# Changing a nanobody at the surface of a DUF4254 protein

The surface covered by the binder is made of helical stretches and an adjoining loop, with exposed tryptophans, aliphatic side chains and polar groups close together. It belongs to the target, a DUF4254 domain-containing protein from Cellulomonas. The binder is a nanobody of 119 residues. Every structure and binding outcome here is a computed prediction, with no affinity measurements behind it.

Target sequence: MPILWCAHTDADQRGLLEALADWVSWLKDRYRLDHRVVPECWAQHSELVEELSALHLAWQVAYASTSPADAALTWHERFAMARIRFGDWVARTGCRPDAHRPPL

Starting nanobody: EVQLVESGGGLVQPGGSLRLSCAASGRITRISEMGWFRQAPGQEREFVALILSGYDVTDYSDSAKGRFTISRDNAKNTVYLQMNSLKPEDTGVYFCAAKTHSDEGYAYWGQGTQVTVSS

This is the structural model for those sequences.
Amino acid sequence: MPILWCAHTDADQRGLLEALADWVSWLKDRYRLDHRVVPECWAQHSELVEELSALHLAWQVAYASTSPADAALTWHERFAMARIRFGDWVARTGCRPDAHRPPL
Amino acid sequence: EVQLVESGGGLVQPGGSLRLSCAASGRITRISEMGWFRQAPGQEREFVALILSGYDVTDYSDSAKGRFTISRDNAKNTVYLQMNSLKPEDTGVYFCAAKTHSDEGYAYWGQGTQVTVSS
Repeated sequence: MPILWCAHTDADQRGLLEALADWVSWLKDRYRLDHRVVPECWAQHSELVEELSALHLAWQVAYASTSPADAALTWHERFAMARIRFGDWVARTGCRPDAHRPPL
Repeated sequence: EVQLVESGGGLVQPGGSLRLSCAASGRITRISEMGWFRQAPGQEREFVALILSGYDVTDYSDSAKGRFTISRDNAKNTVYLQMNSLKPEDTGVYFCAAKTHSDEGYAYWGQGTQVTVSS
């Protein structure tokens, strides 16, 4: 369970997941992330949800209209590291591009 | 495809308070940031406050800090601007604006609501 999620109702969590899913869809398309980095079943893997949620919050802060002009550089540096972790986590799941494999 | 409707403007005496509302509709899950701007006659539109979508991270202009508070009611998809200790220089048209993750700036704007601070 991600720390961000533990204090929220089921309805609040569902709303947060919907907003996150919309951003993740944009992110995948914008940076051409394939299923080995962000699989279609990402929302069913708590590790991916937690990391993507953290990236999303950091992205919003870095790209907020009042943020310093170079804040995005730091975010992209962290994103590059996160893509490596995603690849490792996804490889351990055994999920296929079109089929979720439940965790052990 | 995002629509914004402001309300709550009006005439108020110096030192008074107003609460502006901005109701968002349409494809609101795409919104990453909402903000309030104001424009006095003959002046350029200026930033007042912002709030990040899905998180309670806020920021304010220097003139708004300590007097104005931006907040959100997620159940109503509505952002508020509580304006306290109003001054005549706060007079102007207040606009709600929204930015999606795909936009480099604020792409969606409300019609504006007039705030007049005068005795």

Residues are numbered sequentially along each chain, not by an antibody scheme. All changes are in the binder's three variable loops, CDR1 to CDR3. Each design is made from and compared with the reference, meaning the best design so far, initially the starting nanobody.

## p.Thr29Ser

Thr29 in CDR1 only grazes the target's Ala19 and Asp22. Is binding predicted to be tighter or looser after p.Thr29Ser? Neither, really, so the reference stays.

Serine rests against the target's Glu18 and hydrogen-bonds to its Asp22, while the binder's Lys99 gains a hydrogen bond to target Ser65. These extra contacts bring no evident advantage, perhaps because exposed polar groups bond just as readily to water.

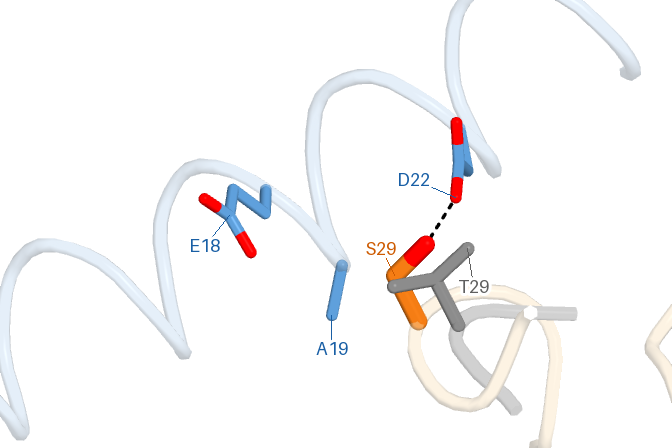
The p.Thr29Ser change beside target Glu18, Ala19 and Asp22, with the old side chain gray, the new one orange and the target's residues blue. Each close-up shows one of several predicted models, with close polar atoms joined by dashes; the text counts only contacts that most of the models share.

## p.Glu33Gln, p.Leu50Asp and p.His101Thr

Glu33 in CDR1 hydrogen-bonds to both the backbone and side chain of target Ser65. Leu50 in CDR2 lies against target Thr66, and His101 in CDR3 against target Trp23, Trp26 and Trp59. What is the expected affinity change when all three are replaced? A large decrease.

No reliable bound arrangement emerges. Removing a charge, turning a hydrophobic contact acidic and taking a ring away from the tryptophans could each be costly, but their effects cannot be separated here.

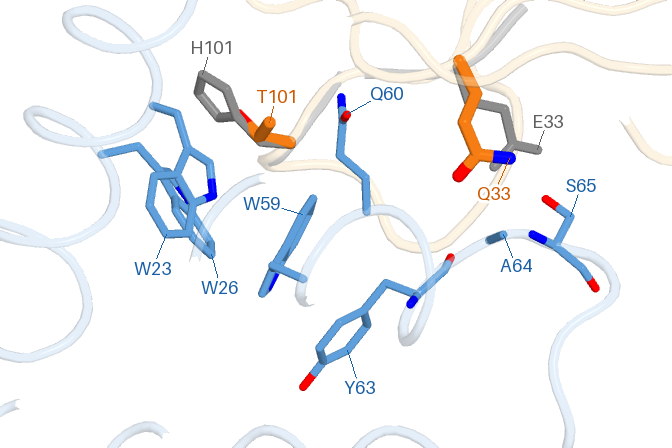
The p.His101Thr and p.Glu33Gln changes, laid onto the earlier pose, near target Trp23, Trp26, Trp59 and Ser65.

## p.Leu52Trp, p.Asp59Asn and p.Ser102Arg

In CDR2, Leu52 nestles against target Gln60 and Val61, and Asp59 touches and hydrogen-bonds to target Thr66. Ser102 in CDR3 brushes target Trp26. Does predicted binding get worse or better with this trio? Much worse, most likely.

The model cannot place the binder with confidence. Tryptophan may be too bulky for the leucine's space, though either accompanying change could contribute.

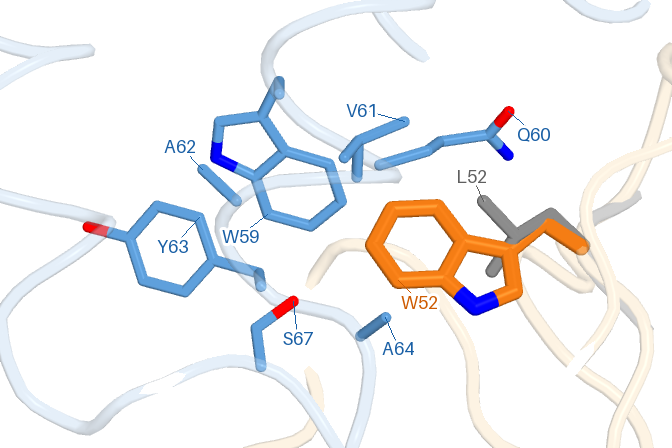
The p.Leu52Trp change, laid onto the earlier pose, near target Gln60, Val61 and Ala64.

## p.Glu33Ser

Glu33, with its hydrogen bonds to target Ser65, now changes alone. Does p.Glu33Ser help or harm modelled binding? It harms it greatly.

The complex has no dependable pose. Serine is short and uncharged, so it probably cannot reach the target loop and accept the bonds that glutamate's carboxylate does.

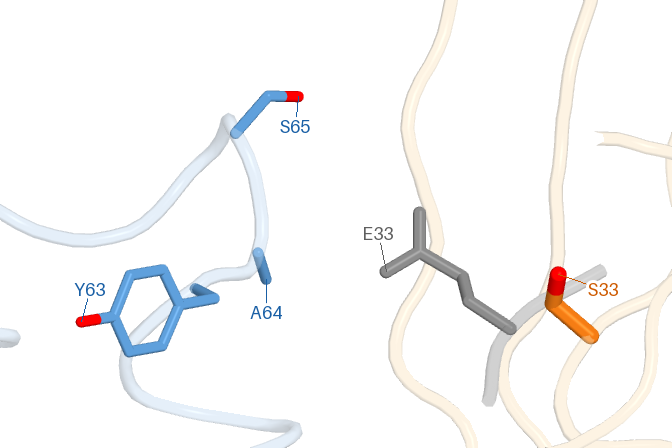
The p.Glu33Ser change beside target Tyr63, Ala64 and Ser65.

## p.Thr29Phe, p.Leu50Lys and p.Tyr55Gly

Thr29 lightly touches target Ala19 and Asp22, and Leu50 meets target Thr66. Tyr55 in CDR2 hydrogen-bonds to target His56 and lies along its Leu57 and Gln60. Will these changes let the binder engage the target more strongly? No, far less strongly, by prediction.

The binder's position becomes uncertain. A charge at position 50 and the loss of the whole side chain at 55 are plausible causes, and the new ring at 29 cannot be ruled out.

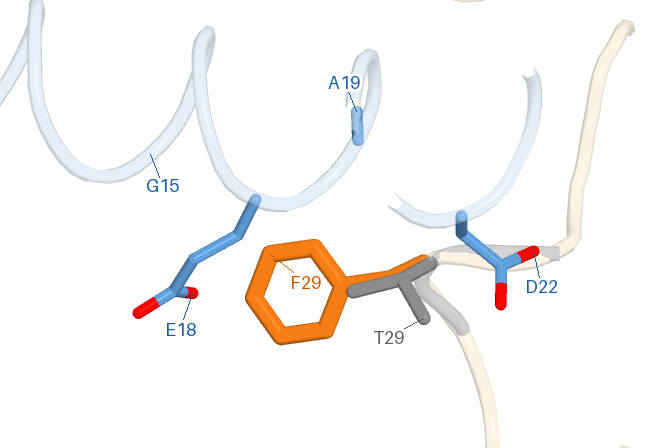
The p.Thr29Phe change, laid onto the earlier pose, near target Glu18, Ala19 and Asp22.

## p.Arg30Lys

Arg30 in CDR1 makes only marginal contact with target Asp22. Would you expect p.Arg30Lys to destabilise the complex? No, its predicted stability stays about the same, and the reference is unchanged.

Lysine is just as loosely associated with that aspartate. One long, positive side chain apparently substitutes for another where neither forms a steady salt bridge.

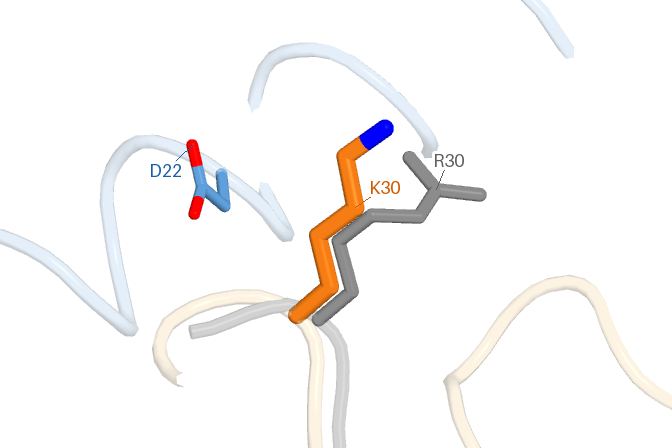
The p.Arg30Lys change beside target Asp22.

## p.Leu52Phe

Leu52 sits against target Gln60 and Val61. Tighter or looser predicted binding after p.Leu52Phe? Much looser.

No convincing complex results. Phenylalanine is also hydrophobic, so the likely problem is shape: a broad, rigid ring may not fit where a branched leucine does. This would also fit the earlier design with tryptophan here.

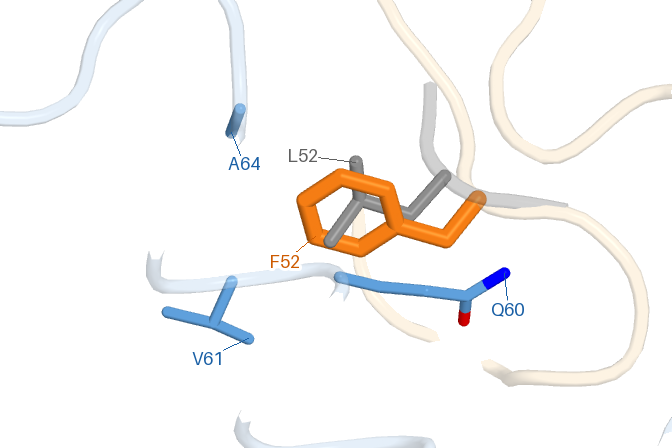
The p.Leu52Phe change beside target Gln60, Val61 and Ala64.

## p.Arg30Lys, p.Leu52Glu and p.Ser53Gly

Arg30 skims target Asp22, Leu52 contacts target Gln60 and Val61, and Ser53 in CDR2 just reaches that same glutamine. What is the expected affinity change for this combination? A steep decrease.

The binder has no well-defined placement. Since p.Arg30Lys alone makes little difference, suspicion falls on CDR2. Glutamate would put a charge against a valine, and glycine may loosen the loop.

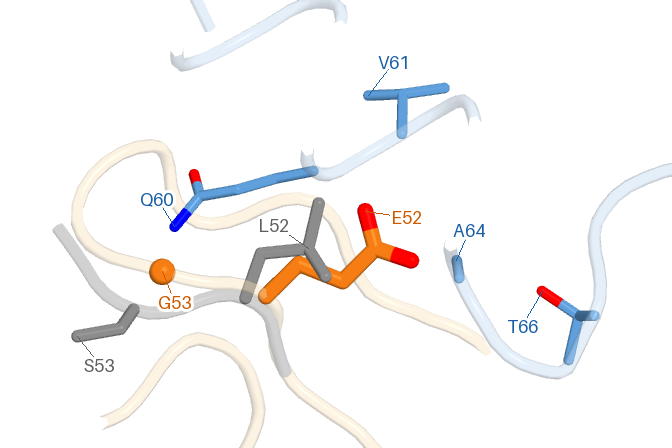
The p.Leu52Glu and p.Ser53Gly changes near target Gln60, Val61, Ala64 and Thr66.

## p.Leu50Thr

Leu50 presses against target Thr66. Does binding get worse or better with p.Leu50Thr? Worse, according to the prediction.

The decline is plain, though less severe than those above, and the pose is again unreliable. Threonine is shorter and more polar, and probably covers the target's side chain less well.

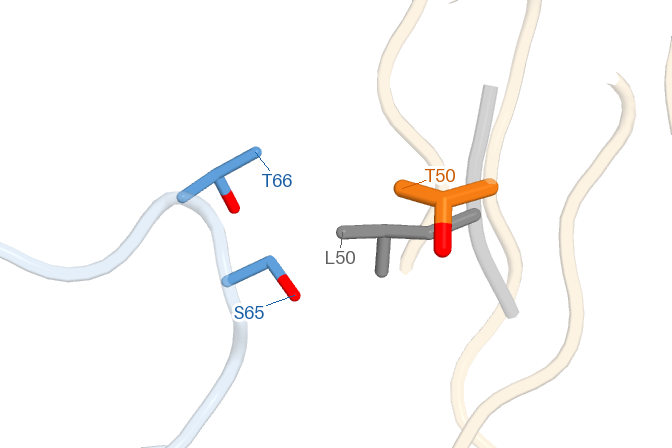
The p.Leu50Thr change beside target Ser65 and Thr66.

## p.Arg30His

Arg30 lies at the fringe of target Asp22. Is p.Arg30His predicted to help or harm binding? Neither, really, and it is not kept.

Histidine touches and hydrogen-bonds to the aspartate, and the binder's Thr29 also settles against it. As with p.Thr29Ser, more contact in this area does not translate into a better outcome.

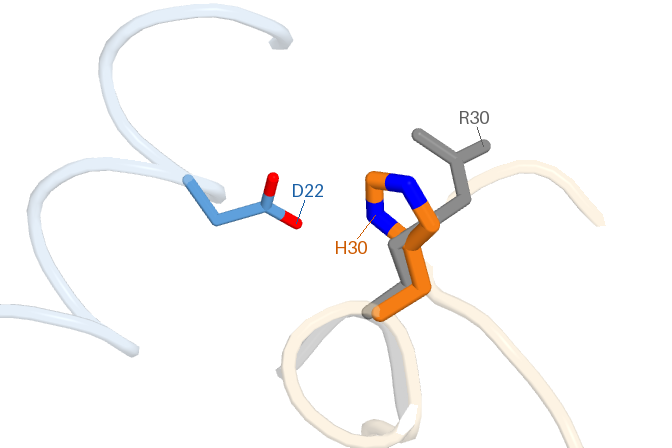
The p.Arg30His change beside target Asp22.

## p.Ser102Tyr

Ser102 scarcely reaches target Trp26. Will p.Ser102Tyr let the binder engage the target more strongly? Yes, more strongly in the model, and this design becomes the reference.

Tyrosine packs against the tryptophan. Its ring probably covers aromatic surface that serine leaves exposed, extending the patch made by the binder's neighbouring His101.

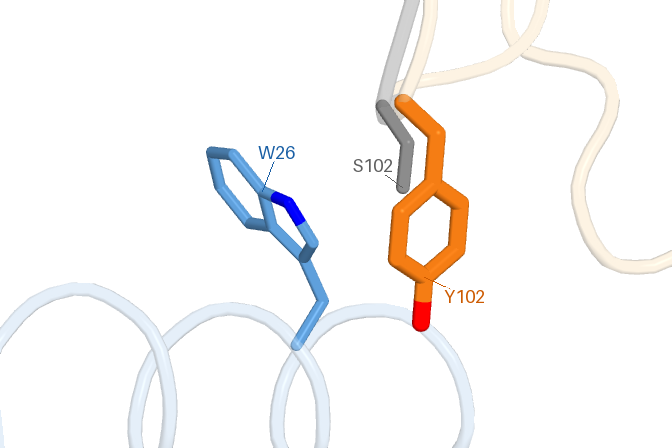
The p.Ser102Tyr change beside target Trp26.

## p.Arg30Ser

In the reference, now carrying Tyr102, Arg30 still has only slight contact with target Asp22. Would you expect p.Arg30Ser to destabilise the complex? No, the complex is predicted to be stabilised, and Ser30 joins Tyr102 in the new reference.

Serine also only grazes the aspartate, so the contacts do not explain the gain. A small residue may suit this loop better than arginine, lysine or histidine, although the last two were tried without Tyr102.

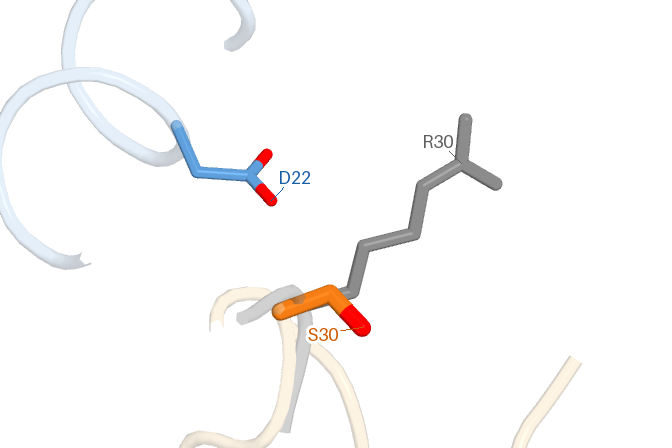
The p.Arg30Ser change beside target Asp22.

## p.Leu50Arg

Leu50 offers a nonpolar surface to target Thr66. Is modelled binding tighter or looser after p.Leu50Arg? Far looser.

No trustworthy pose is found. Arginine brings both length and charge to this contact. Together with the threonine, aspartate and lysine designs, this suggests a need for a medium-sized hydrophobic side chain.

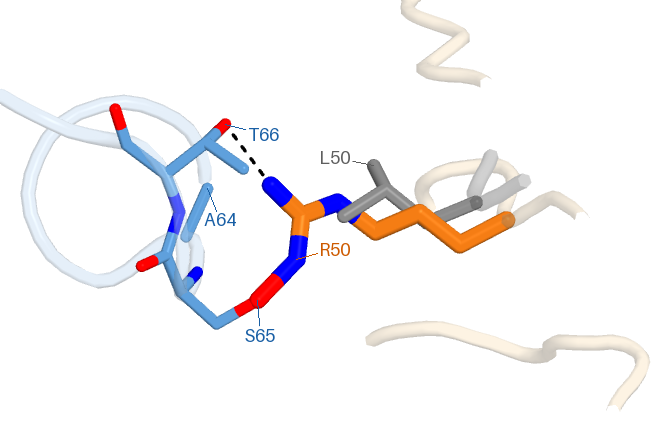
The p.Leu50Arg change beside target Ala64, Ser65 and Thr66.

## p.Glu33Asp

Glu33 reaches the backbone and hydroxyl of target Ser65. What is the expected affinity change for p.Glu33Asp? A large decrease.

Aspartate loses those hydrogen bonds and merely brushes target Ala64. A new bond from the binder's Ser30 backbone to target Asp22 does not compensate. The charge is retained on a side chain one carbon shorter, so reach appears essential.

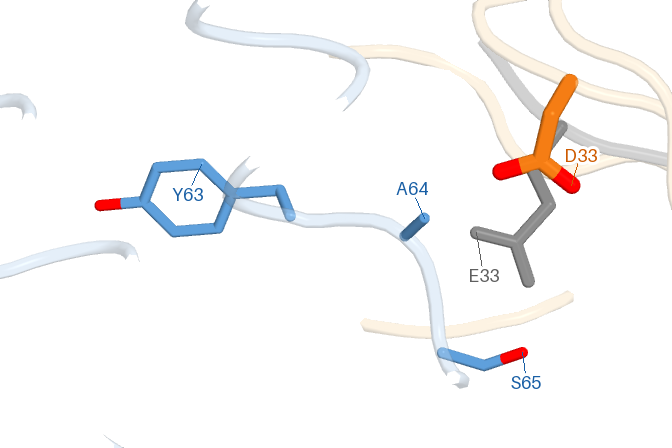
The p.Glu33Asp change beside target Tyr63, Ala64 and Ser65.

## p.Tyr55Phe, p.His101Ser and p.Tyr102Ile

In the current reference, Tyr55 rests on target Ile3, Leu57 and Gln60. His101 contacts the target's three tryptophans and Asp22, with hydrogen bonds to Asp22 and, through backbone, to Trp26. Tyr102 lies on target Trp26 and also bonds to Asp22. Does predicted binding get worse or better with these replacements? Very much worse.

The model settles on no confident arrangement. Losing both CDR3 rings and their side-chain hydrogen bonds seems a likelier cause than losing the hydroxyl at 55, but no change is isolated.

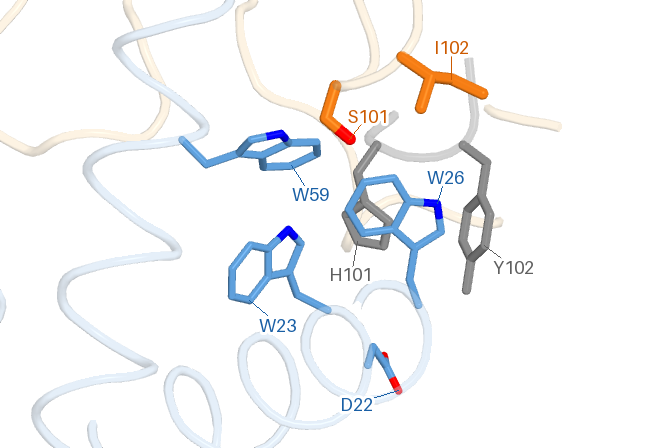
The p.His101Ser and p.Tyr102Ile changes near target Asp22, Trp23, Trp26 and Trp59.

## p.Ile31Val

Ile31 in CDR1 makes glancing contact with target Gln60. Does p.Ile31Val help or harm computed binding? Neither, really, so the reference holds.

Valine has no lasting contact with the target, while the binder's Ser30 gains a backbone hydrogen bond to target Asp22. The missing carbon probably contributes little to the interface.

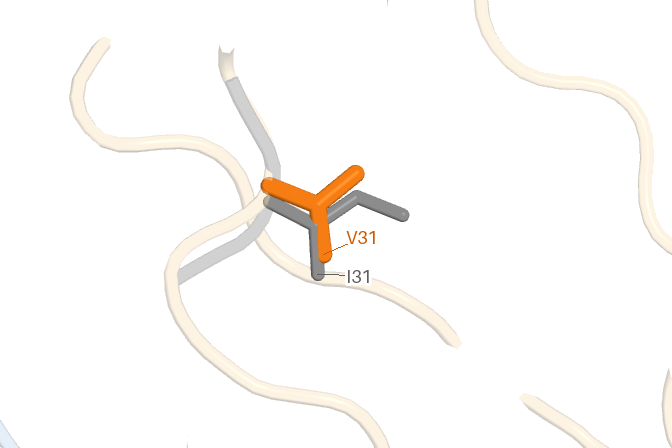
The p.Ile31Val change, with no target residue close enough to be drawn.

## p.Gly54Val, p.Tyr55Ile and p.Val57Thr

In CDR2, Gly54 has no steady target contact, Tyr55 lies against target Ile3, Leu57 and Gln60, and Val57 skims target Val61. Will these changes let the binder engage the target more strongly? Yes, that is the prediction, and all three enter the reference.

Val54 packs against target Leu57 and Gln60 and makes a backbone hydrogen bond to the glutamine. Ile55 only brushes target Met1, Leu57, Gln60 and Val61, and Thr57 stays marginal. The binder's Ser53 gains a hydrogen bond to target Gln60, and its Ser30 a backbone bond to target Asp22. Packing seems to shift from position 55 to 54, but the credit belongs to the set.

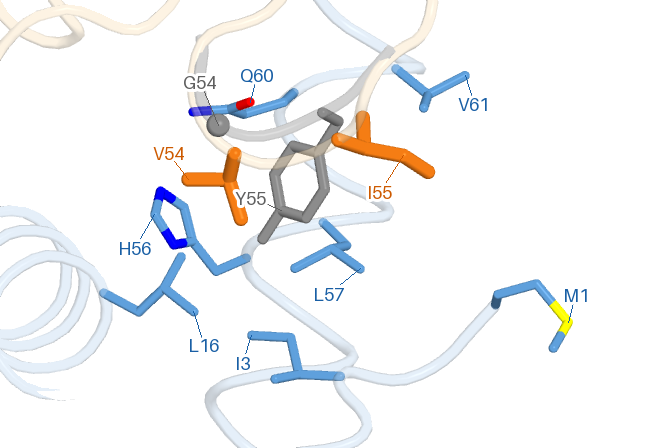
The p.Tyr55Ile and p.Gly54Val changes near target His56, Leu57, Gln60 and Val61.

## p.Ile28Thr, p.Ile55Tyr and p.Tyr106Leu

Ile28 in CDR1 makes no consistent target contact, Ile55 lightly touches target Met1, Leu57, Gln60 and Val61, and Tyr106 in CDR3 grazes target Ser65. Would you expect this combination to destabilise the complex? Yes, it is predicted to be less stable.

The restored Tyr55 lies on target Ile3 and Leu57 and bonds to the backbone of the target's Ser53. However, the binder's Val54 loses its packing on target Leu57, and its Leu52 loses contact with target Ala64. Tyrosine may compete with Val54 for space. Thr28 and Leu106 remain peripheral but could affect loop shape.

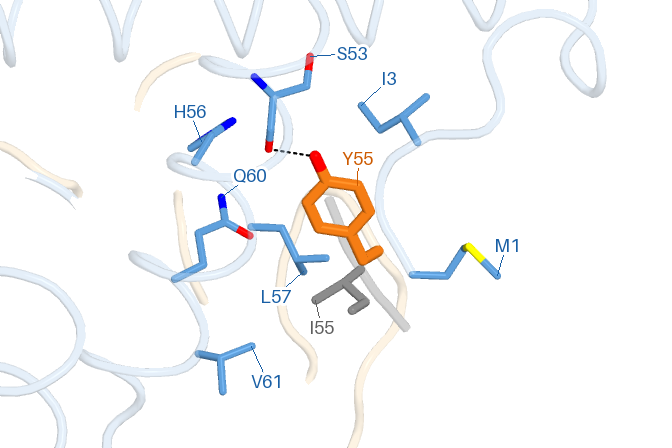
The p.Ile55Tyr change near target Ile3, Ser53, Leu57 and Gln60.

## p.Ser53Gly, p.Ile55Tyr and p.Tyr106Leu

The binder's Ser53 hydrogen-bonds to target Gln60 through both backbone and side chain. Ile55 has its light contacts around target Leu57, and Tyr106 skims target Ser65. Tighter or looser predicted binding after these changes? Looser, and the reference stays.

Gly53 hardly touches the glutamine, and Leu106 remains marginal. Tyr55 bonds to target His56 and packs on it, Leu57 and Gln60. Val54 picks up target Leu16 but loses Leu57 and its backbone bond to Gln60, while Thr29 loses its packing on target Ala19. Both designs restoring Tyr55 disturb Val54, which supports the idea of competition, though both also carry Leu106.

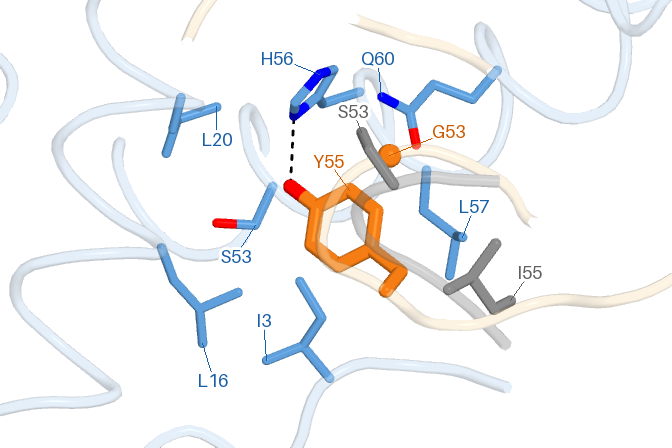
The p.Ile55Tyr and p.Ser53Gly changes near target Leu16, His56, Leu57 and Gln60.

## The overall best design

The best design carries p.Arg30Ser, p.Gly54Val, p.Tyr55Ile, p.Val57Thr and p.Ser102Tyr. It is predicted to bind far better than the starting nanobody, with a confidently modelled interface.

Final nanobody: EVQLVESGGGLVQPGGSLRLSCAASGRITSISEMGWFRQAPGQEREFVALILSVIDTTDYSDSAKGRFTISRDNAKNTVYLQMNSLKPEDTGVYFCAAKTHYDEGYAYWGQGTQVTVSS

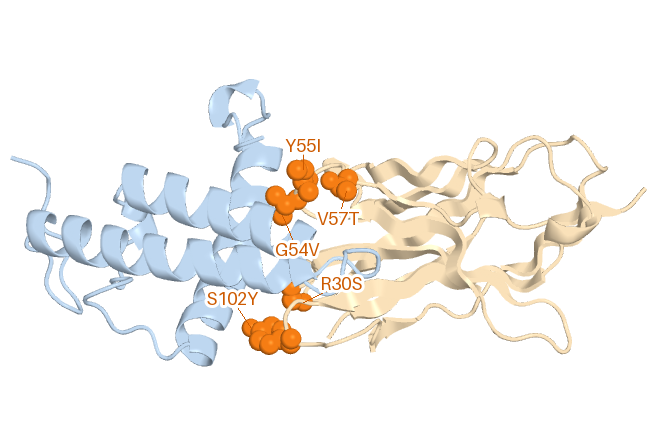
The whole final complex, with the target pale blue, the binder pale orange and the side chains that differ from the start as orange spheres.

## What this target wants from a binder

At the target's Ser65 and Thr66 loop, the predictions favor the long acidic reach of Glu33 and the hydrophobic surface of Leu50. The binder's Phe47 and Asp59 also meet target Thr66, and Lys99 bonds to the backbone of target Tyr63, although none of these three is tested alone.

Along target Leu57, Gln60 and Val61, they favor branched aliphatic side chains with nearby hydrogen bonds: Leu52, supported by Ser53 and the Val54, Ile55 and Thr57 combination. At the target's tryptophans they favor rings, Tyr102 most clearly and His101 on evidence from combined changes only. Around target Asp22, where the binder's Arg27 forms a salt bridge in the final model, CDR1 tolerates modest substitutions at 29 to 31, with a small serine preferred at 30.

The predictions argue against shortening Glu33, placing polar or charged residues at 50, putting an aromatic ring at 52, and removing both CDR3 rings. More tentatively, they disfavor tyrosine at 55 once valine occupies 54.